A phenylalanine, with its broad and water-avoiding ring, was the most distinctive residue at the site examined here. It sat in a helix of the target, a transporter from Bacillota (possibly just one domain of it), near a strand and a pair of histidines.

Target sequence: MEEVEEEETQEKETQLESNPTFEKQVVTLVNQVRKEHGLDPLQQSQRVGGVARDKSIDMAEHNYFSHQSPNYGSPFDMLEAYGISYRAAGENIAMGQGSPEQVMDSWMNSEGHRKNILSENFNQLGVGFIKEDGQTYWTQIFISN

Starting binder, a minibinder of 65 residues: RIVAYRLYGEDSAGEIVIDPEDDDDDDFSEFFDLDDAAEAGFTYLVAVDEDGDEYWYDIAELLAQ

A model of the two together, with the target as the first chain:
Amino acid sequence: MEEVEEEETQEKETQLESNPTFEKQVVTLVNQVRKEHGLDPLQQSQRVGGVARDKSIDMAEHNYFSHQSPNYGSPFDMLEAYGISYRAAGENIAMGQGSPEQVMDSWMNSEGHRKNILSENFNQLGVGFIKEDGQTYWTQIFISN
Amino acid sequence: RIVAYRLYGEDSAGEIVIDPEDDDDDDFSEFFDLDDAAEAGFTYLVAVDEDGDEYWYDIAELLAQ
């Protein structure tokens, strides 16, 4: 079982890097933009953030970029599997941006992503960031319950 | 009966769960403007029924009707 420790090191070498500071910075930037548009801030949710991070991990480990997960189904299936109730939900994903500012700029320059960020339908936000082998994955999940 | 509507784009998605007291379950225009959705890059509208079955509609095809 001594090789288990090397395998743990080798799993670390799969280079899944989380960054809770980046995740929090995205929430801050969302709420700055929402304030500029006269909207209430979204509350950061640790449970929804866990779903968002697991979505980013899923995309990284299984080499896909889509709302439909081969393992979880839709974002809405995933929320239900995690036992999260909602009356409205949304998801934004991104791949390749290196900073919270860069990904927020990209999302705000896309009308579909901006529609989720500035929606009056949500009151909570979770963010997930993963870096794998130099590739970055970002997920925002919005809910209202 | 339909219990939710979803919009899917390449990298953005949303869902609104329908209040069971609402009789307008076939009227997705109460939840989404399809022209605005298409301009925003959404490509699919999905209706979800109470059994969890999904009915997928191409937004461009709906707008052509």

All structures and outcomes below were computed, and none was measured in an assay. Each step applied mutations to the working design, the best sequence up to that point. The starting binder could not be placed on the target with confidence.

## Step 1: Tyr8Phe and Asp11Ala

Tyr8Phe with Asp11Ala was predicted to be unfavorable for binding. The pair removed a hydroxyl from the binder's first strand and a negative charge from the following loop. Neither parent nor variant had a reliable pose, so contacts could not explain the decline.

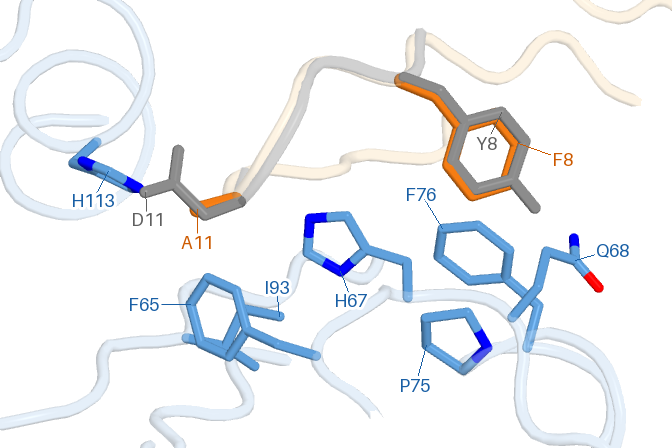
Tyr8Phe and Asp11Ala near the target's Phe65, His67, Phe76 and His113, with old side chains gray, new ones orange and target residues blue. The close-ups each come from a single predicted structure, whose polar contacts are dashed; the text goes by what most predictions agree on, which may be fewer bonds.

## Step 2: Asp11Val and Ala13Ile

For the Asp11Val and Ala13Ile variant, the predicted affinity declined. Branched hydrophobic side chains entered the binder's loop and second strand, but its position on the target remained uncertain.

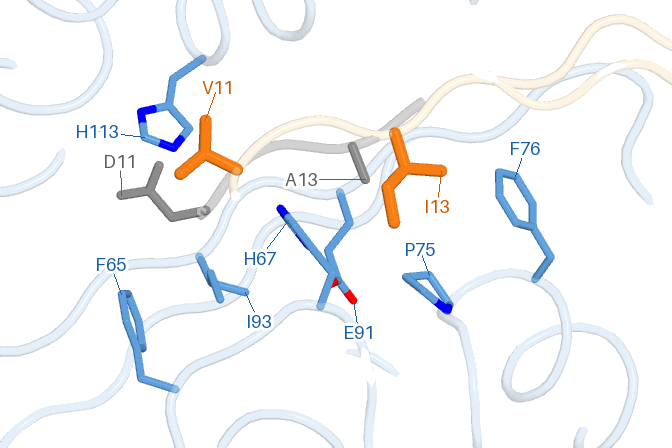
Asp11Val and Ala13Ile near the target's Phe65, His67, Phe76 and Glu91.

## Step 3: Ser12Tyr and Ala13Glu

With the working design as the baseline, Ser12Tyr and Ala13Glu lowered the computed affinity. Small residues in the binder's second strand gave way to a ring and an acid, with no dependable contacts to show which mattered.

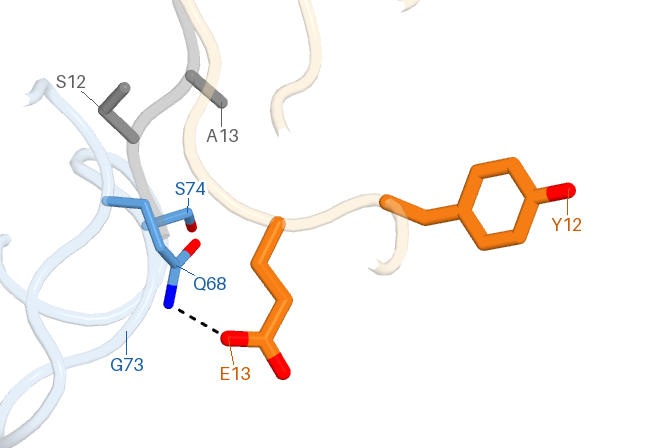
Ser12Tyr and Ala13Glu, with the old binder laid onto the new pose, near the target's Gln68, Gly73 and Ser74.

## Step 4: Tyr8Lys

The Tyr8Lys variant was judged worse in predicted binding than the working design. A flexible, positive side chain replaced the ring in the binder's first strand, and again no credible interface emerged.

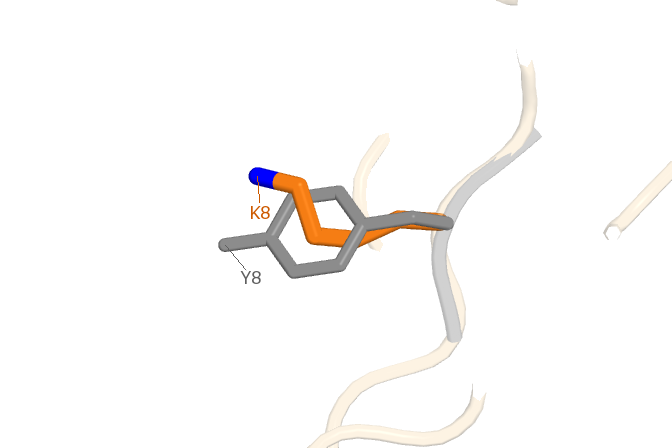
Tyr8Lys, with the old binder laid onto the new pose and no target residue close enough to draw.

## Step 5: Asp11Leu and Ala13Met

Asp11Leu with Ala13Met was unfavorable for modelled binding. As in step 2, larger hydrophobic residues at these binder positions left the pose unresolved, and the starting sequence remained the working design.

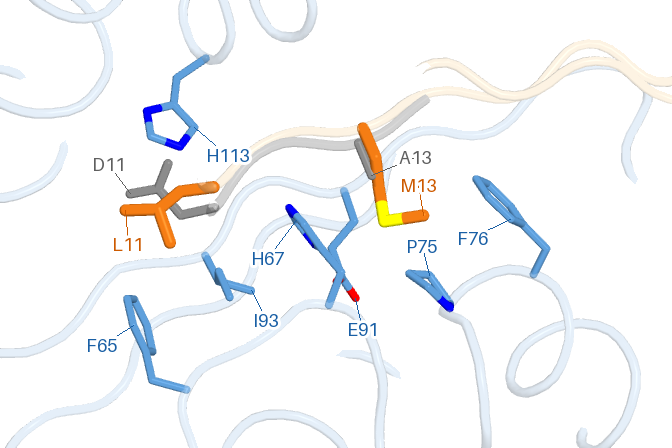
Asp11Leu and Ala13Met near the target's Phe65, His67, Phe76 and Ile93.

## Step 6: Gly14Phe and Ile16Phe

For the Gly14Phe and Ile16Phe variant, the predicted affinity improved, and a defined pose appeared. The binder's Phe14 lay against the target's Ala88, Asn121 and Phe122, while its Phe16 grazed the target's Arg87 and Ala88.

The binder's second strand now ran along the target's strand, with backbone hydrogen bonds from binder residues 13, 15 and 17 to the target's Glu91, Ala89 and Arg87, respectively. Glycine is a poor strand former, so replacing it may have steadied this pairing while the rings added buried surface. Neither mutation could be credited alone, and both were carried forward.

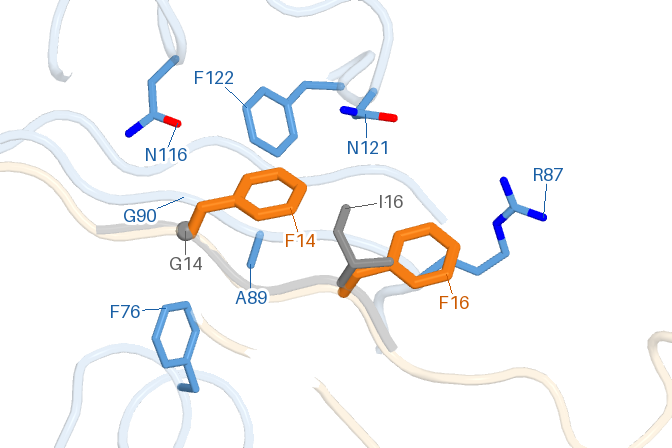
Gly14Phe and Ile16Phe near the target's Arg87, Ala89, Asn121 and Phe122.

## Step 7: Glu15Leu and Val17Ile

Glu15Leu and Val17Ile sharply lowered the computed affinity relative to the new working design. The binder's Glu15 had touched the target's Phe76 and Tyr86, hydrogen bonding to the latter, and its Val17 had rested against the target's Tyr86 and Arg87. The variant had no reliable pose. Altered side-chain shapes may have disturbed the strand pairing, though either mutation could have been responsible.

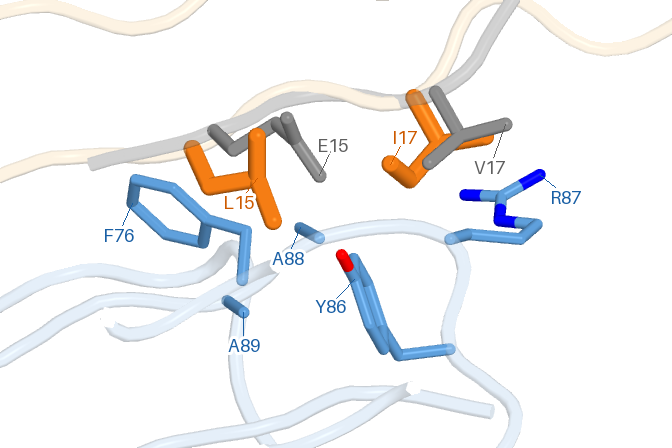
Glu15Leu and Val17Ile, laid onto the earlier pose, near the target's Phe76, Tyr86 and Arg87.

## Step 8: Ala13Asp

The Ala13Asp variant was judged far worse in predicted binding, and its placement became uncertain. The binder's Ala13 had nestled against the target's His67 and Phe76, while its backbone bonded to the target's Glu91 and Asn116. This snug position probably had little room for a larger residue, especially an acid that would have to shed water beside an aromatic ring.

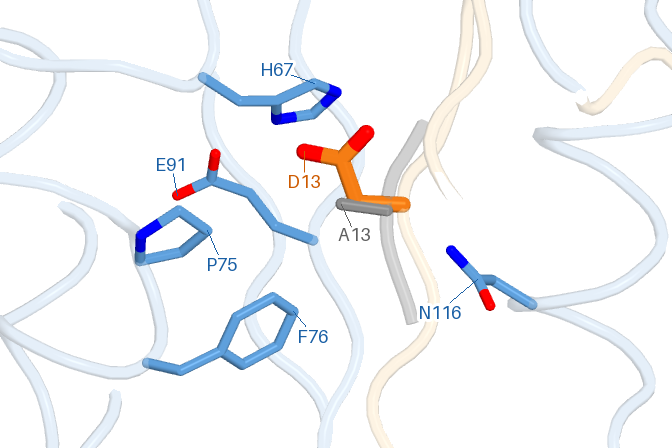
Ala13Asp, laid onto the earlier pose, near the target's His67, Phe76 and Glu91.

## Step 9: Tyr8Glu

Tyr8Glu was predicted to be strongly unfavorable for binding. From the first strand, the binder's Tyr8 had leaned on the target's His67 and Phe76. Glutamate offered those rings a charge in place of a flat surface, which may explain why the defined pose disappeared.

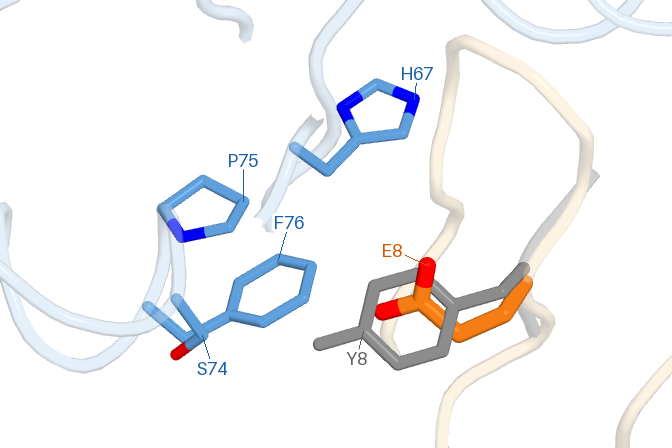
Tyr8Glu, laid onto the earlier pose, near the target's His67, Pro75 and Phe76.

## Step 10: Tyr8His

For the Tyr8His variant, the modelled affinity also declined steeply, and the pose was lost. Histidine kept a ring at this binder position, but a smaller and more polar one. Aromatic character alone was apparently insufficient beside the target's His67 and Phe76, where tyrosine's size and perhaps its hydroxyl mattered.

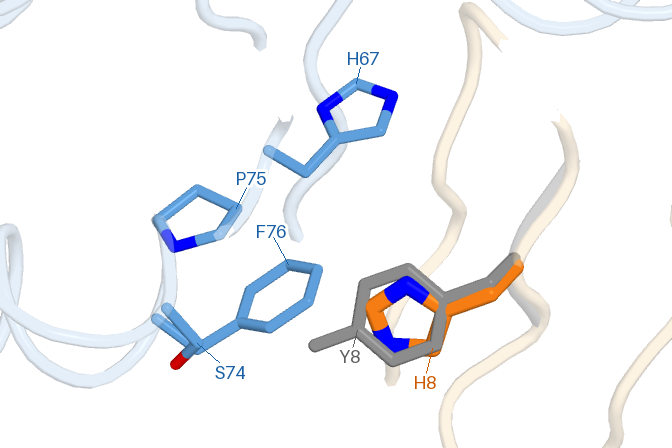
Tyr8His, laid onto the earlier pose, near the target's His67, Pro75 and Phe76.

## Step 11: Asp11Glu and Ala40Tyr

Asp11Glu and Ala40Tyr kept the predicted affinity at about the baseline. Like the aspartate before it, the binder's Glu11 touched the target's Phe65 and His113 and made backbone hydrogen bonds with the target's His67, Ile93 and His113. Such bonds can survive a modest change in side-chain length.

In the binder's helix, Tyr40 kept its backbone bond to the target's Gly112 but touched the target's Lys115 instead of Glu111, while the binder's Phe42 lost contact with Gly112. The exchange seemed roughly even, and neither mutation was kept.

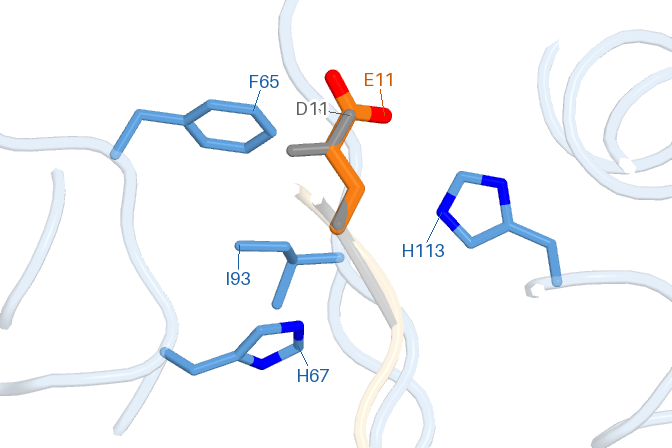
Asp11Glu near the target's Phe65, His67, Ile93 and His113.

## Step 12: Ala13Ile and Ala40Arg

The Ala13Ile and Ala40Arg variant was judged far worse in computed binding and could not be placed reliably. Isoleucine may have crowded the space that the binder's Ala13 had filled beside the target's His67 and Phe76, consistent with every other enlargement tried there. However, arginine at binder position 40, previously near the target's Glu111 and Gly112, could also have contributed.

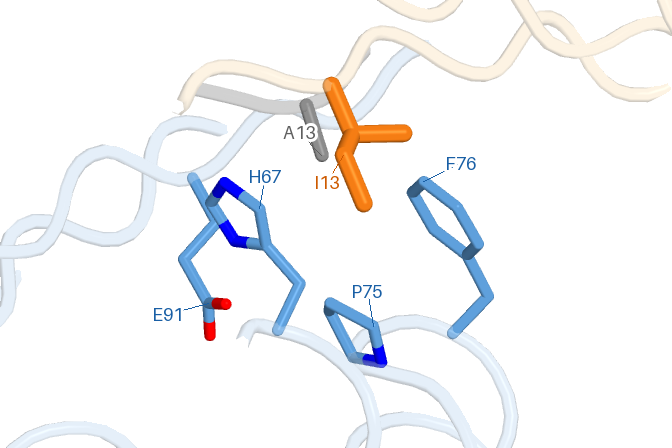
Ala13Ile near the target's His67, Phe76 and Glu91.

## Step 13: Arg6Leu and Phe16His

Arg6Leu with Phe16His was strongly unfavorable for predicted binding, leaving no trustworthy pose. The binder's Arg6 had lain against the target's Phe76, a contact suited to arginine's long chain and flat charged tip. The binder's Phe16 had only brushed the target, so the first change was a plausible cause, but the two were not separated.

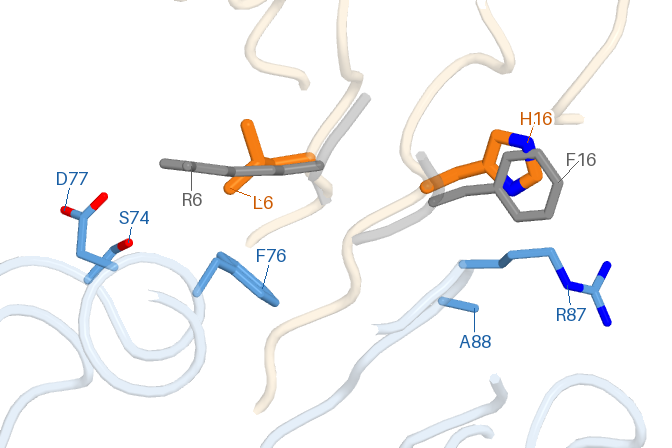
Arg6Leu and Phe16His near the target's Phe76, Asp77, Arg87 and Ala88.

## Step 14: Ser12Thr

For the Ser12Thr variant, the predicted affinity improved. The binder's Thr12 retained serine's backbone bond to the target's His67 and its contact with the target's Gly112 and His113, and it added hydrogen bonds to the target's Asn92 and Asn116. Threonine favors strands, and its methyl group may have held the hydroxyl toward these partners. Thr12 entered the working design.

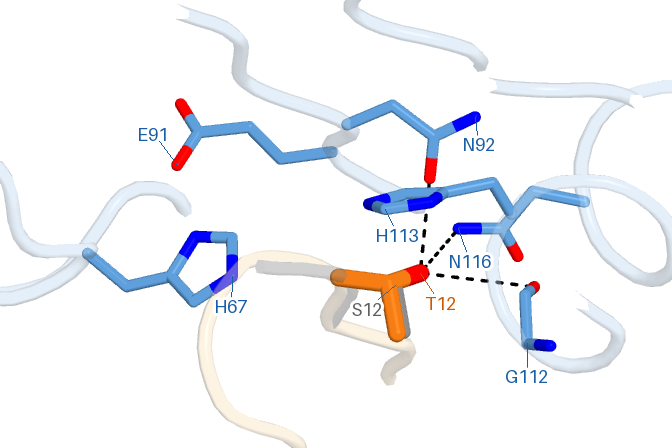
Ser12Thr near the target's Asn92, Gly112, His113 and Asn116.

## Step 15: Glu10Gln and Glu39Phe

Glu10Gln and Glu39Phe lowered the modelled affinity from the new baseline. In the binder's loop, residue 10 traded a faint contact with the target's His67 for a backbone bond to the target's His113. In its helix, residue 39 lost a light touch on the target's Glu111, and the new ring found no steady partner.

Other contacts formed, including a backbone bond from the binder's Ala37 to the target's Lys115. However, the binder's Asp11 lost packing and a hydrogen bond with the target's His113, and its Tyr8 lost a hydrogen bond to the target's Gln68. These losses may have outweighed the gains, and the pair was dropped.

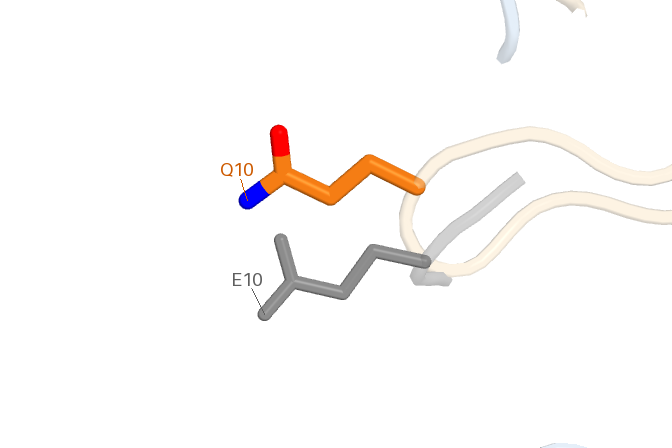
Glu10Gln, with no target residue close enough to draw.

## Step 16: Glu15Ala

The Glu15Ala variant was judged better in predicted binding. The binder's Ala15 gave up all contact with the target's Tyr86 but still touched the target's Phe76 and paired with the backbone of its Ala89. Elsewhere, the binder's Arg6 gained a salt bridge to the target's Asp77, and its Tyr8 lost the bond to the target's Gln68.

Removing the acid may have freed Arg6 to reach its new partner. Since leucine had also removed that charge in the far poorer variant of step 7, small size may have mattered too, unless Val17Ile caused that decline. Ala15 was carried forward.

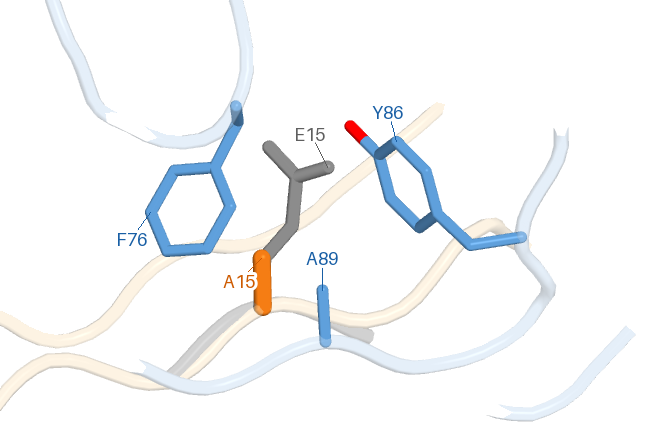
Glu15Ala near the target's Phe76, Tyr86 and Ala89.

## Step 17: Thr12His and Phe14Ala

Thr12His with Phe14Ala was predicted to be favorable for binding. The binder's His12 kept the backbone bond to the target's His67 and the contact with its Gly112 and His113, but lost threonine's hydrogen bonds to the target's Asn92, Asn116 and Gly112. The binder's Ala14 left the target's Asn121 and Phe122 and only skimmed its Phe76, Ala89, Gly90 and Asn116.

Meanwhile, the binder's Phe16 reached the target's Asn121, and the binder's Glu39 no longer lay close to the like-charged Glu111 of the target, although the binder's Ala40 also lost contact there. Better seating and less repulsion may have helped, but the contacts did not fully explain the gain. Both mutations were kept.

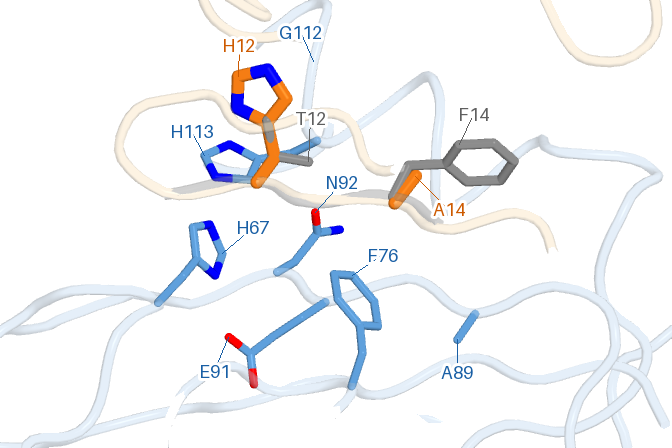
Thr12His and Phe14Ala near the target's His67, Phe76, Asn92 and His113.

## What the predictions favored

The variant from step 17 was the best overall. It differed from the start by Ser12His, Gly14Ala, Glu15Ala and Ile16Phe, had a confidently modelled interface, and was predicted to bind far better.

Final binder: RIVAYRLYGEDHAAAFVIDPEDDDDDDFSEFFDLDDAAEAGFTYLVAVDEDGDEYWYDIAELLAQ

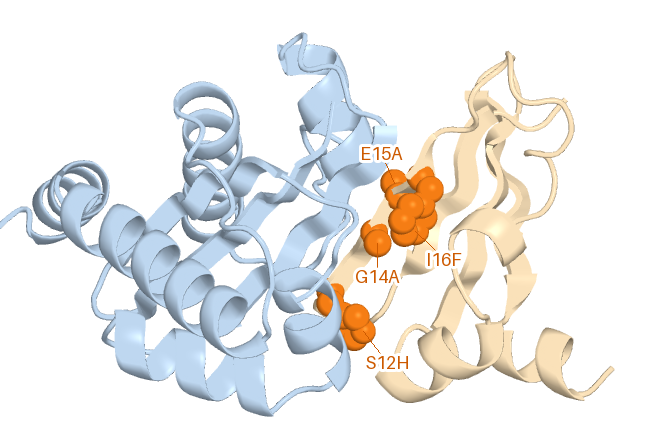
The whole final complex, with the target pale blue, the binder pale orange and side chains that differ from the start as orange spheres.

The predictions favored a binder strand paired with the target's strand through binder positions 11, 13, 15 and 17. Around the target's Phe76, they favored alanines at binder positions 13 and 15, tyrosine at 8, and arginine at 6, which also reached the target's Asp77. An acid of either length fitted binder position 11, by the target's Phe65 and His113, and threonine or histidine suited position 12.

On the strand's other face, the binder's Phe16 covered the target's Ala88 and Asn121, while a ring at position 14 proved dispensable in the final design. The binder's Val17 lay against the target's Tyr86 and Arg87, and its Asp19, never varied, formed a salt bridge with that arginine.

The predictions argued most clearly against an acid at binder position 13 and against charged or smaller polar replacements for the binder's Tyr8. Bulk at positions 13 and 15 and the loss of Arg6 also looked risky, although that evidence came mainly from paired mutations.